Mutations in a minibinder against a DUF5666 domain-containing protein

The binder covers a patch of strands and loops on a DUF5666 domain-containing protein from Pseudomonadota, where a leucine and two phenylalanines lie alongside polar side chains and exposed backbone. The binder is a helical miniprotein of 93 residues. Every structure here, and every gain, loss or unchanged result, is a computational estimate rather than a measurement.

Target sequence, possibly one domain of the protein: MRRTGTVAAIAPEQGLAAIATIDRGFTIIELTSDWALTPGDSIAWEEGDALGFETYENLSKGTRDEVFVQEHDVDEGTMRIRLMP

Starting binder sequence: SFSPPLRPLADEMSGVAKQIYGLLKEGRLADELVEEVKELKEEVAKIDSAPAKHVVAFAEGLIFYHDRYVAEPTPKNQRRVVNAALALREVTQ

Here is the predicted structure of the unmutated complex.
């Protein structure tokens, strides 16, 4: 199932990003390349529940790249802990 | 929860991931143990369940980050492969 979200936070030293979804959850991804993300960018992916290597689209920039999906649907507190240095 | 066929494979995988973590923390490579992860991954992949797919995904992550660390043994890549080993242990608990 296709899902969408908005980049909420980026931890560049750890190579992590958090994507906010409409259910107040967050998807945590690991960036495996120099793929450009900016807070506020709209992101989409086809396999909504899949973890591991997946292709994500940046709808705001018209790009796509492979990411490693660590978690879906974590709350804000957990997201903040995951992104901490 | 893990199905009966998955539990023993996940336990073996967790044990191998623990040994890999130990070597990587010391800055040592884990080539032989990563080969065991590849073999266990193939067995887990035969199980048609969401938990098995997650174990496979995180095993693939560890293999990828170990290869990257071998190719470029930087502190950043060491941290990533160490974290991948921990993540594989967590998903197999």
């Amino acid at each position: 199932m296709r899902r969408t979200g908005t980049v909420a936070a980026i931890a560049p030293e750890q190579g992590l990003a958090a994507i906010a979804t409409i259910d107040r959850g967050f998807t945590i991804i690991e960036l495996t390349s120099d793929w450009a993300l900016t807070p506020g960018d709209s992101i989409a992916w086809e396999e909504g529940d899949a973890l591991g290597f997946e292709t994500y689209e940046n709808l705001s920039k018209g790009t796509r790249d492979e990411v490693f999906v660590q978690e879906h649907d974590v709350d804000e507190g957990t997201m903040r802990i995951r992104l901490m240095p | 929860s893990f199905s009966p066929p998955l539990r023993p494979l996940a336990d073996e995988m967790s044990g191998v991931a623990k040994q890999i973590y130990g070597l990587l923390k010391e800055g040592r490579l884990a080539d032989e143990l990563v080969e065991e992860v590849k073999e266990l991954k193939e067995e887990v992949a035969k199980i048609d369940s969401a938990p098995a797919k997650h174990v496979v995904a995180f095993a693939e992550g560890l293999i990828f980050y170990h290869d990257r660390y071998v190719a470029e043994p930087t502190p950043k890549n060491q941290r990533r492969v160490v974290n991948a080993a921990l993540a594989l242990r967590e998903v197999t608990q």

On binder helix 3, H54 rests against target L51, F58 against target L51, F68 and Q70, and F64 against target F53. Binder Y65 hydrogen-bonds to target E30, and binder R68 to the backbone of target T32. From helix 4, R80 forms a salt bridge with target E30 and a hydrogen bond to the backbone of target L31.

All mutations are in the binder. Each variant is made from and compared with the parent sequence, meaning the top-ranked design at that point.

1. Q: How does Y65K, in helix 3, compare with the starting sequence? A: It ranks far worse. Tyrosine lies against the target strand residue E30 and hydrogen-bonds to it, whereas the lysine variant cannot be placed reliably on the target. A flexible positive side chain seems a poor substitute for the ring, even beside a carboxylate.

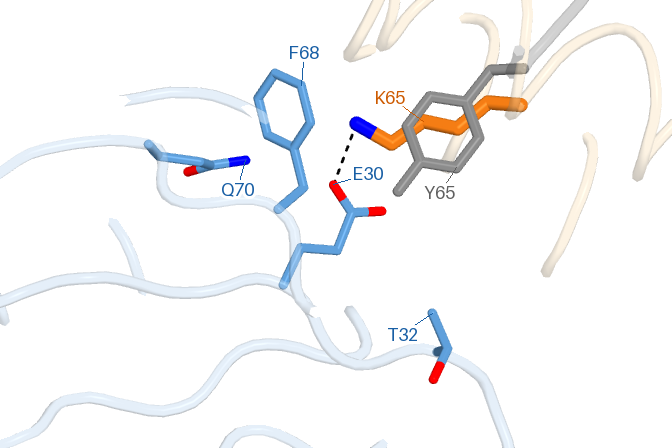
Y65K with target E30, T32, F68 and Q70, showing the old side chain in gray, the new one in orange and target residues in blue. Dashes in these pictures mark polar contacts in a single prediction; some don't hold up in repeat predictions, and the text doesn't count them.

2. Q: What follows from H54Y/E60P, both in helix 3? A: A large predicted loss. In the parent, H54 meets target loop residue L51 and E60 grazes target F53; the variant has no dependable bound model. Proline may disrupt the helix, though its effect cannot be separated from that of the larger ring at 54.

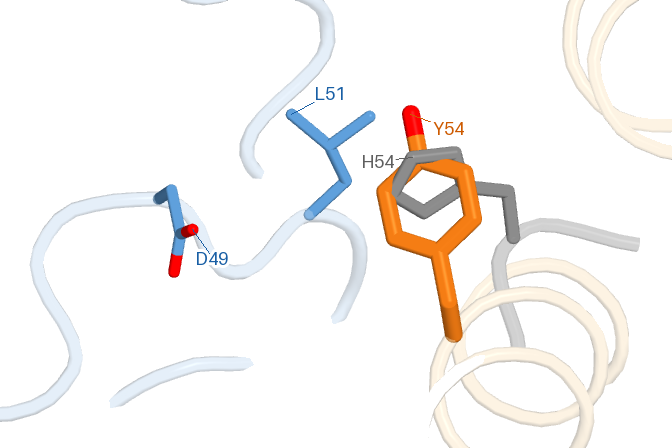
H54Y with target D49 and L51.

3. Q: What does A87H, in helix 4, do? A: Computed binding goes up, and A87H joins the parent sequence. Alanine makes no consistent contact, while histidine just reaches target Q70. A longer polar side chain may suit that glutamine, but so light a touch explains little.

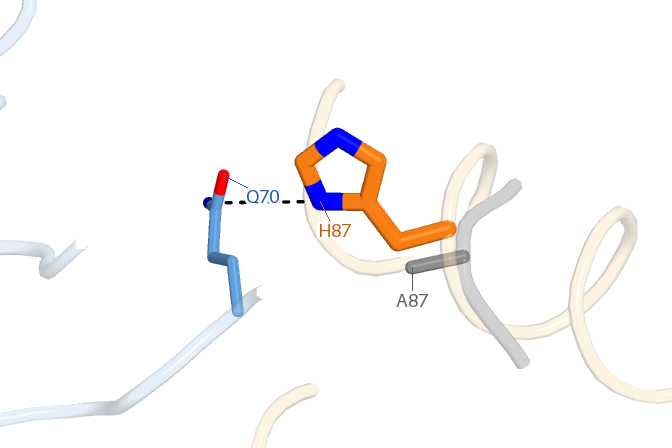
A87H with target Q70.

4. Q: How does A57W/F58I, at adjacent helix 3 positions, fare? A: It underperforms badly in silico. The small A57 skims target L51, G52 and F68, and F58 sits against target L51, F68 and Q70. No trustworthy arrangement emerges for the variant. Tryptophan may crowd the surface, isoleucine may cover it poorly, or both.

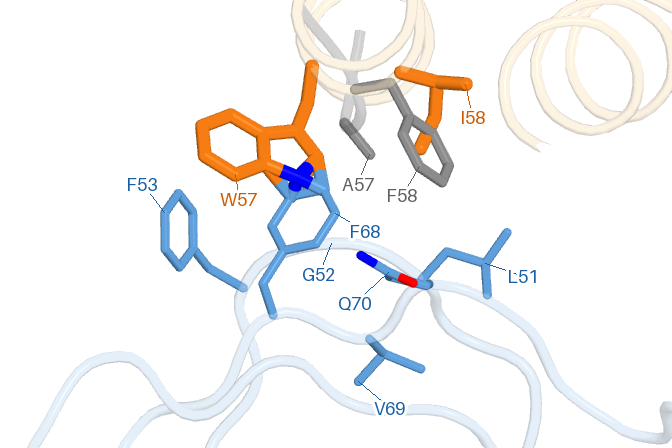
A57W/F58I with target L51, G52, F53, F68 and Q70.

5. Q: What is the effect of F64D in helix 3? A: It is computed to be unfavorable. In the current parent, F64 contacts target T32 and F53. Aspartate keeps only the latter, while binder Y65 and R80 pick up target T32. Those additions apparently do not offset replacing a ring with a charge beside a hydrophobic target residue.

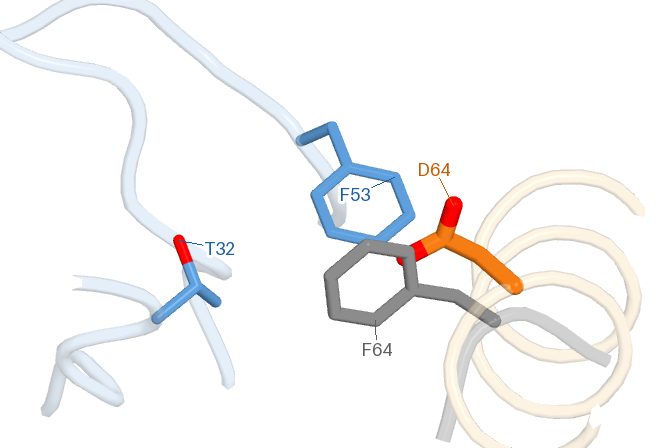
F64D with target T32 and F53.

6. Q: Where does F58T, in helix 3, rank? A: Far worse than the parent. Phenylalanine spans target L51, F68 and Q70, linking a loop to a strand, and with threonine the binder's placement becomes uncertain. As the only mutation here, it suggests that a small polar side chain cannot cover this largely nonpolar patch.

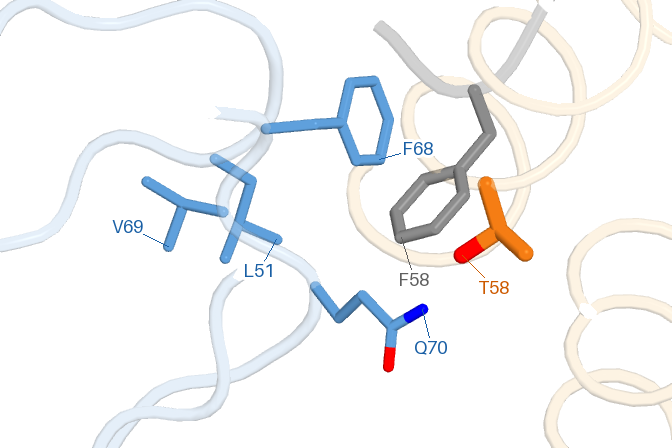
F58T with target L51, F68, V69 and Q70.

7. Q: What happens with Y65R/H87G, in helices 3 and 4? A: Computed binding goes down sharply. Arginine still lies against target E30, trading tyrosine's hydrogen bond for a salt bridge. Glycine gives up the faint contact with target Q70, and binder R68 loses its bond to the target T32 backbone. The new charge pair does not rescue the variant, which may suffer from the missing ring or from glycine loosening helix 4.

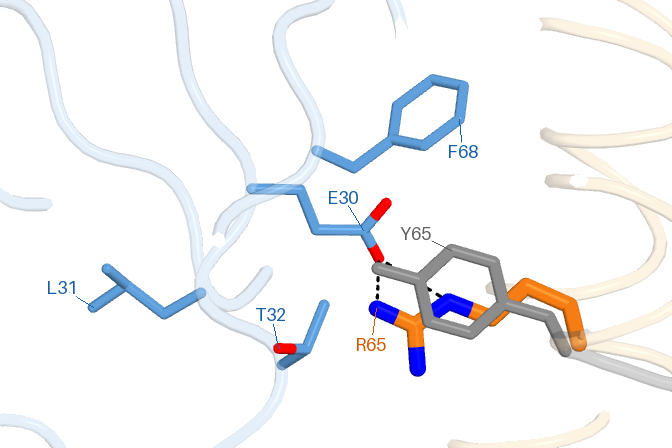
Y65R with target E30, L31, T32 and F68.

8. Q: How does V44I/G61R, in helices 2 and 3, compare? A: It is computed to be about neutral and is not kept. Position 44 has no lasting target contact in either form. G61 only brushes target F53 and F68, whereas arginine leans on target F68 and forms a salt bridge with target E30. Binder A57 and E60 settle against target F68 and F53, respectively, and R80 switches its hydrogen bond from the backbone of target L31 to that of target E13. However, F58 loses target L51 and Q70, so the changes plausibly cancel.

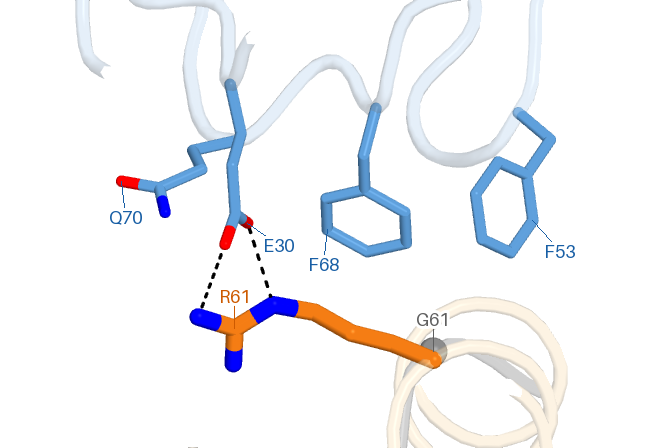
G61R with target E30, F53, F68 and Q70.

9. Q: What comes of A57Y/R80M, in helices 3 and 4? A: It is computed to be strongly unfavorable. In the parent, A57 sits lightly by target L51, G52 and F68, and R80 hydrogen-bonds to the target L31 backbone. The variant yields no reliable complex. Methionine cannot donate that bond, and tyrosine may be too bulky at 57; either could be responsible.

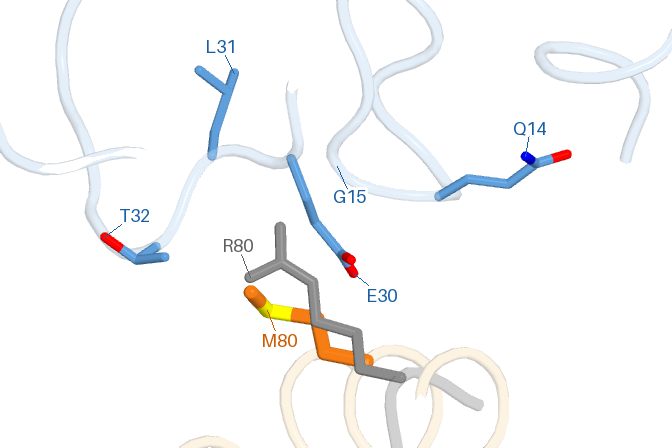
R80M with target Q14, G15, E30, L31 and T32.

10. Q: How does E60F/H87N, in helices 3 and 4, perform? A: It underperforms by a wide margin in silico. Phenylalanine makes fuller contact with target F53 than glutamate does, and asparagine grazes target Q70 much like histidine. Binder F64 loses target T32, but the contacts do not readily explain so large a drop.

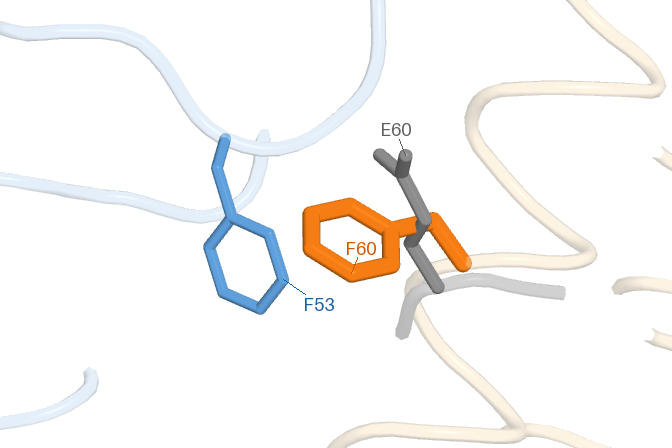
E60F with target F53.

11. Q: What is the result of F58L/H87S, in helices 3 and 4? A: A large predicted loss. Leucine retains target L51 and F68, but neither new residue keeps contact with target Q70. Binder Y65 shifts its packing from target E30 to target F53 and F68, and H54 gains a hydrogen bond to the target D49 backbone. Binder F64 and R68 both let go of target T32. The interface appears to rearrange at the expense of its polar side, with neither mutation isolated as the cause.

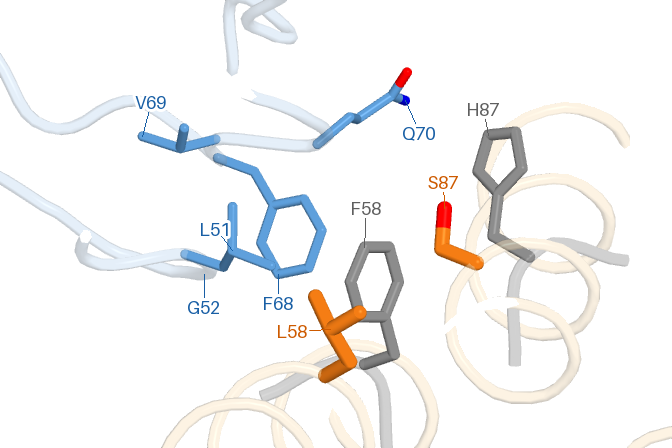
F58L/H87S with target L51, G52, F68, V69 and Q70.

12. Q: Where does H54V/K76E, in helices 3 and 4, stand? A: It outperforms the parent in silico, and both mutations are carried forward. Valine contacts target L51 as histidine does, while position 76 makes no persistent contact before or after. An aliphatic side chain may match leucine better, although the charge reversal could also contribute indirectly.

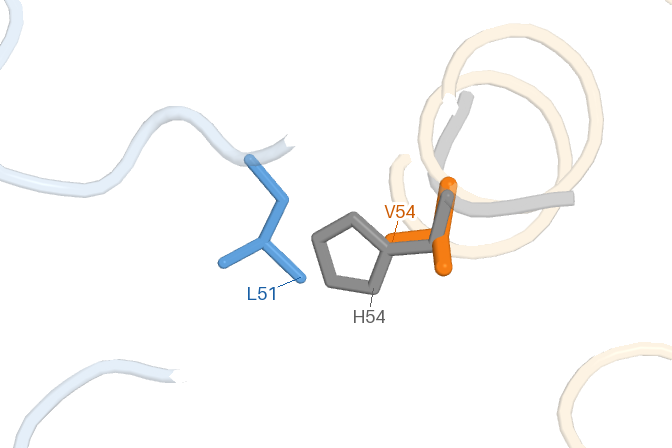
H54V with target L51.

13. Q: What does Y65L, in helix 3, do? A: Computed binding goes down steeply. Leucine cannot reproduce tyrosine's hydrogen bond to target E30, and the model finds no convincing placement for the binder. Hydrophobic bulk alone seems insufficient here.

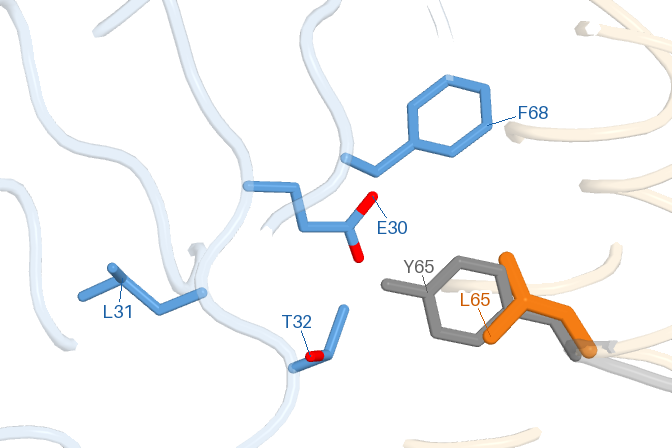
Y65L with target E30, L31, T32 and F68.

14. Q: How does F58W/F64H, within helix 3, fare? A: It ranks far worse. Tryptophan keeps target F68 and Q70 but loses target L51, which binder A57 takes up. Histidine keeps target F53 but loses target T32. Binder Y65 also stops resting against target E30, and R79 loses a hydrogen bond to the target E13 backbone. Aromatic rings are apparently not interchangeable at one or both positions.

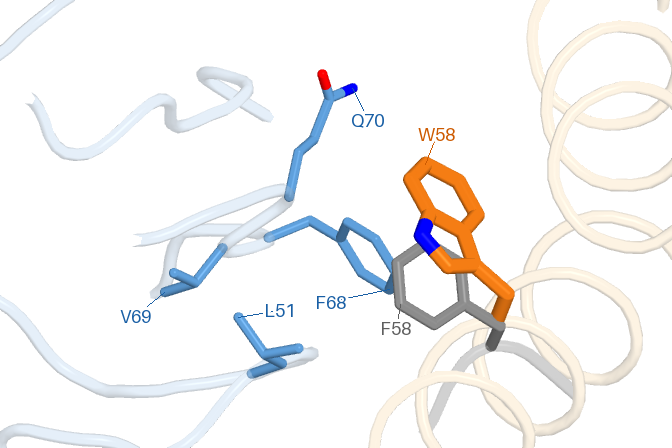
F58W with target L51, F68, V69 and Q70.

15. Q: What about F58N/F64L, at the same positions? A: It is computed to be highly unfavorable. The parent's phenylalanines cover target L51, F68 and Q70 from position 58 and target T32 and F53 from 64; without them, no dependable complex is modelled. Small, polar asparagine may fall short as threonine does, though leucine could add to the loss.

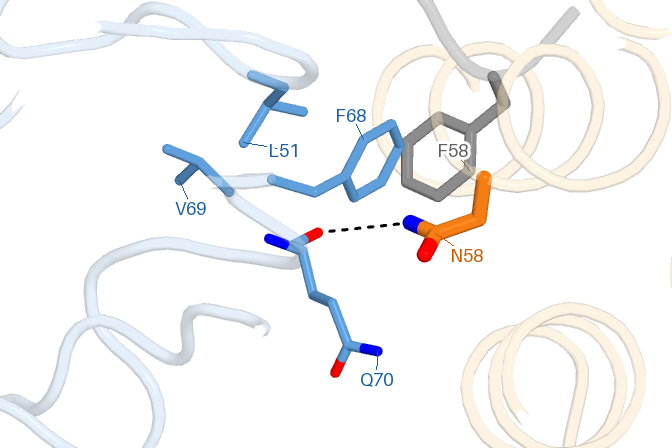
F58N with target L51, F68, V69 and Q70.

16. Q: What follows from Y65W/V81A, in helices 3 and 4? A: A predicted gain, and both mutations enter the parent sequence. Tryptophan preserves the hydrogen bond and packing with target E30 and extends to target T32, while binder R80 now lies against target E30. Position 81 has no regular target contact either way. A broader ring that still donates a hydrogen bond is a plausible reason, but V81A may share the credit.

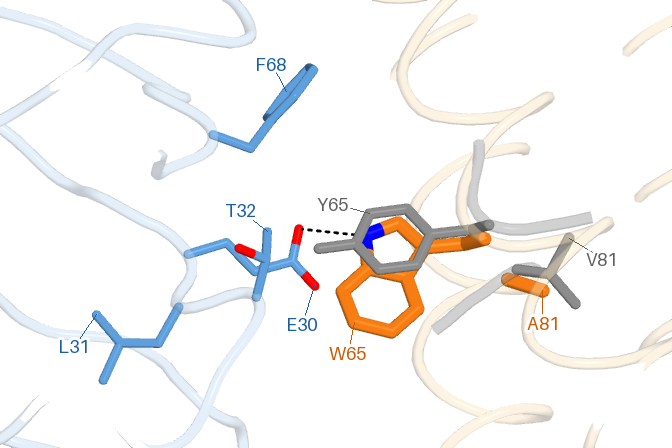
Y65W/V81A with target E30, L31, T32 and F68.

17. Q: How does V54F/G61Y, within helix 3, compare? A: It underperforms heavily in silico. Phenylalanine still meets target L51. Where glycine only skims target F53 and F68, tyrosine presses against target E30 and F68 and hydrogen-bonds to the glutamate. Yet binder F58 loses target L51, and binder W65 and R80 lose their packing against target E30. The added rings may displace better-placed neighbors.

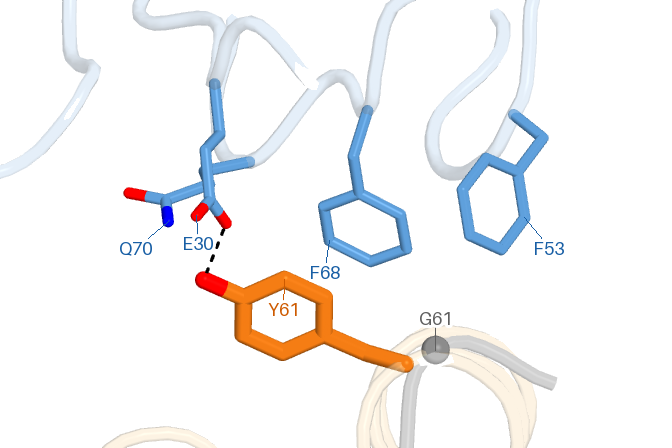
G61Y with target E30, F53, F68 and Q70.

The best design overall is variant 16, which carries H54V/Y65W/K76E/V81A/A87H. It ranks far better than the start, and its interface is predicted with confidence.

Final binder sequence: SFSPPLRPLADEMSGVAKQIYGLLKEGRLADELVEEVKELKEEVAKIDSAPAKVVVAFAEGLIFWHDRYVAEPTPENQRRAVNAALHLREVTQ

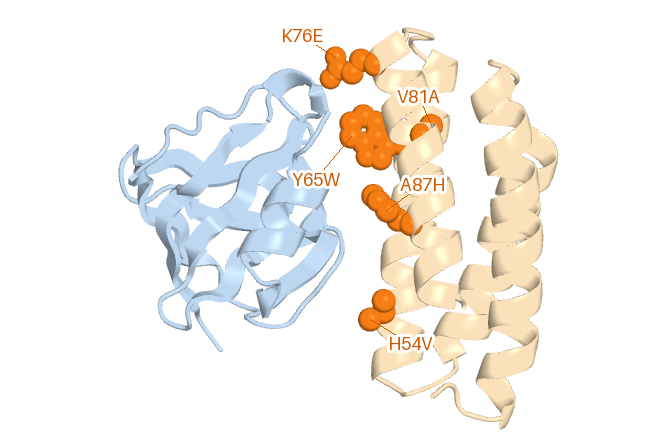
The whole final complex, with the target in pale blue, the binder in pale orange and side chains that differ from the start as orange spheres.

Against this target, the predictions favor a helix 3 that presents phenylalanine at 58 to target L51, F68 and Q70, and phenylalanine at 64 to target T32 and F53. At 65 they favor an aromatic hydrogen-bond donor facing target E30, with tryptophan in the best design. Binder V54 on target L51 and E60 on target F53 complete the packing, and histidine is preferred to alanine at 87. Binder arginines 68, 79 and 80 bond to the backbone of target T32, E13 and L31, respectively, and R80 also pairs with target E30.

The predictions argue against replacing F58, putting aspartate at 64 or removing the ring at 65. On the weaker evidence of paired mutations, they also disfavor large rings at 54, 57, 60 and 61, proline within helix 3 and methionine at 80. New contacts tend to bring no predicted benefit when they pull binder positions 58, 64 or 65 away from their target partners.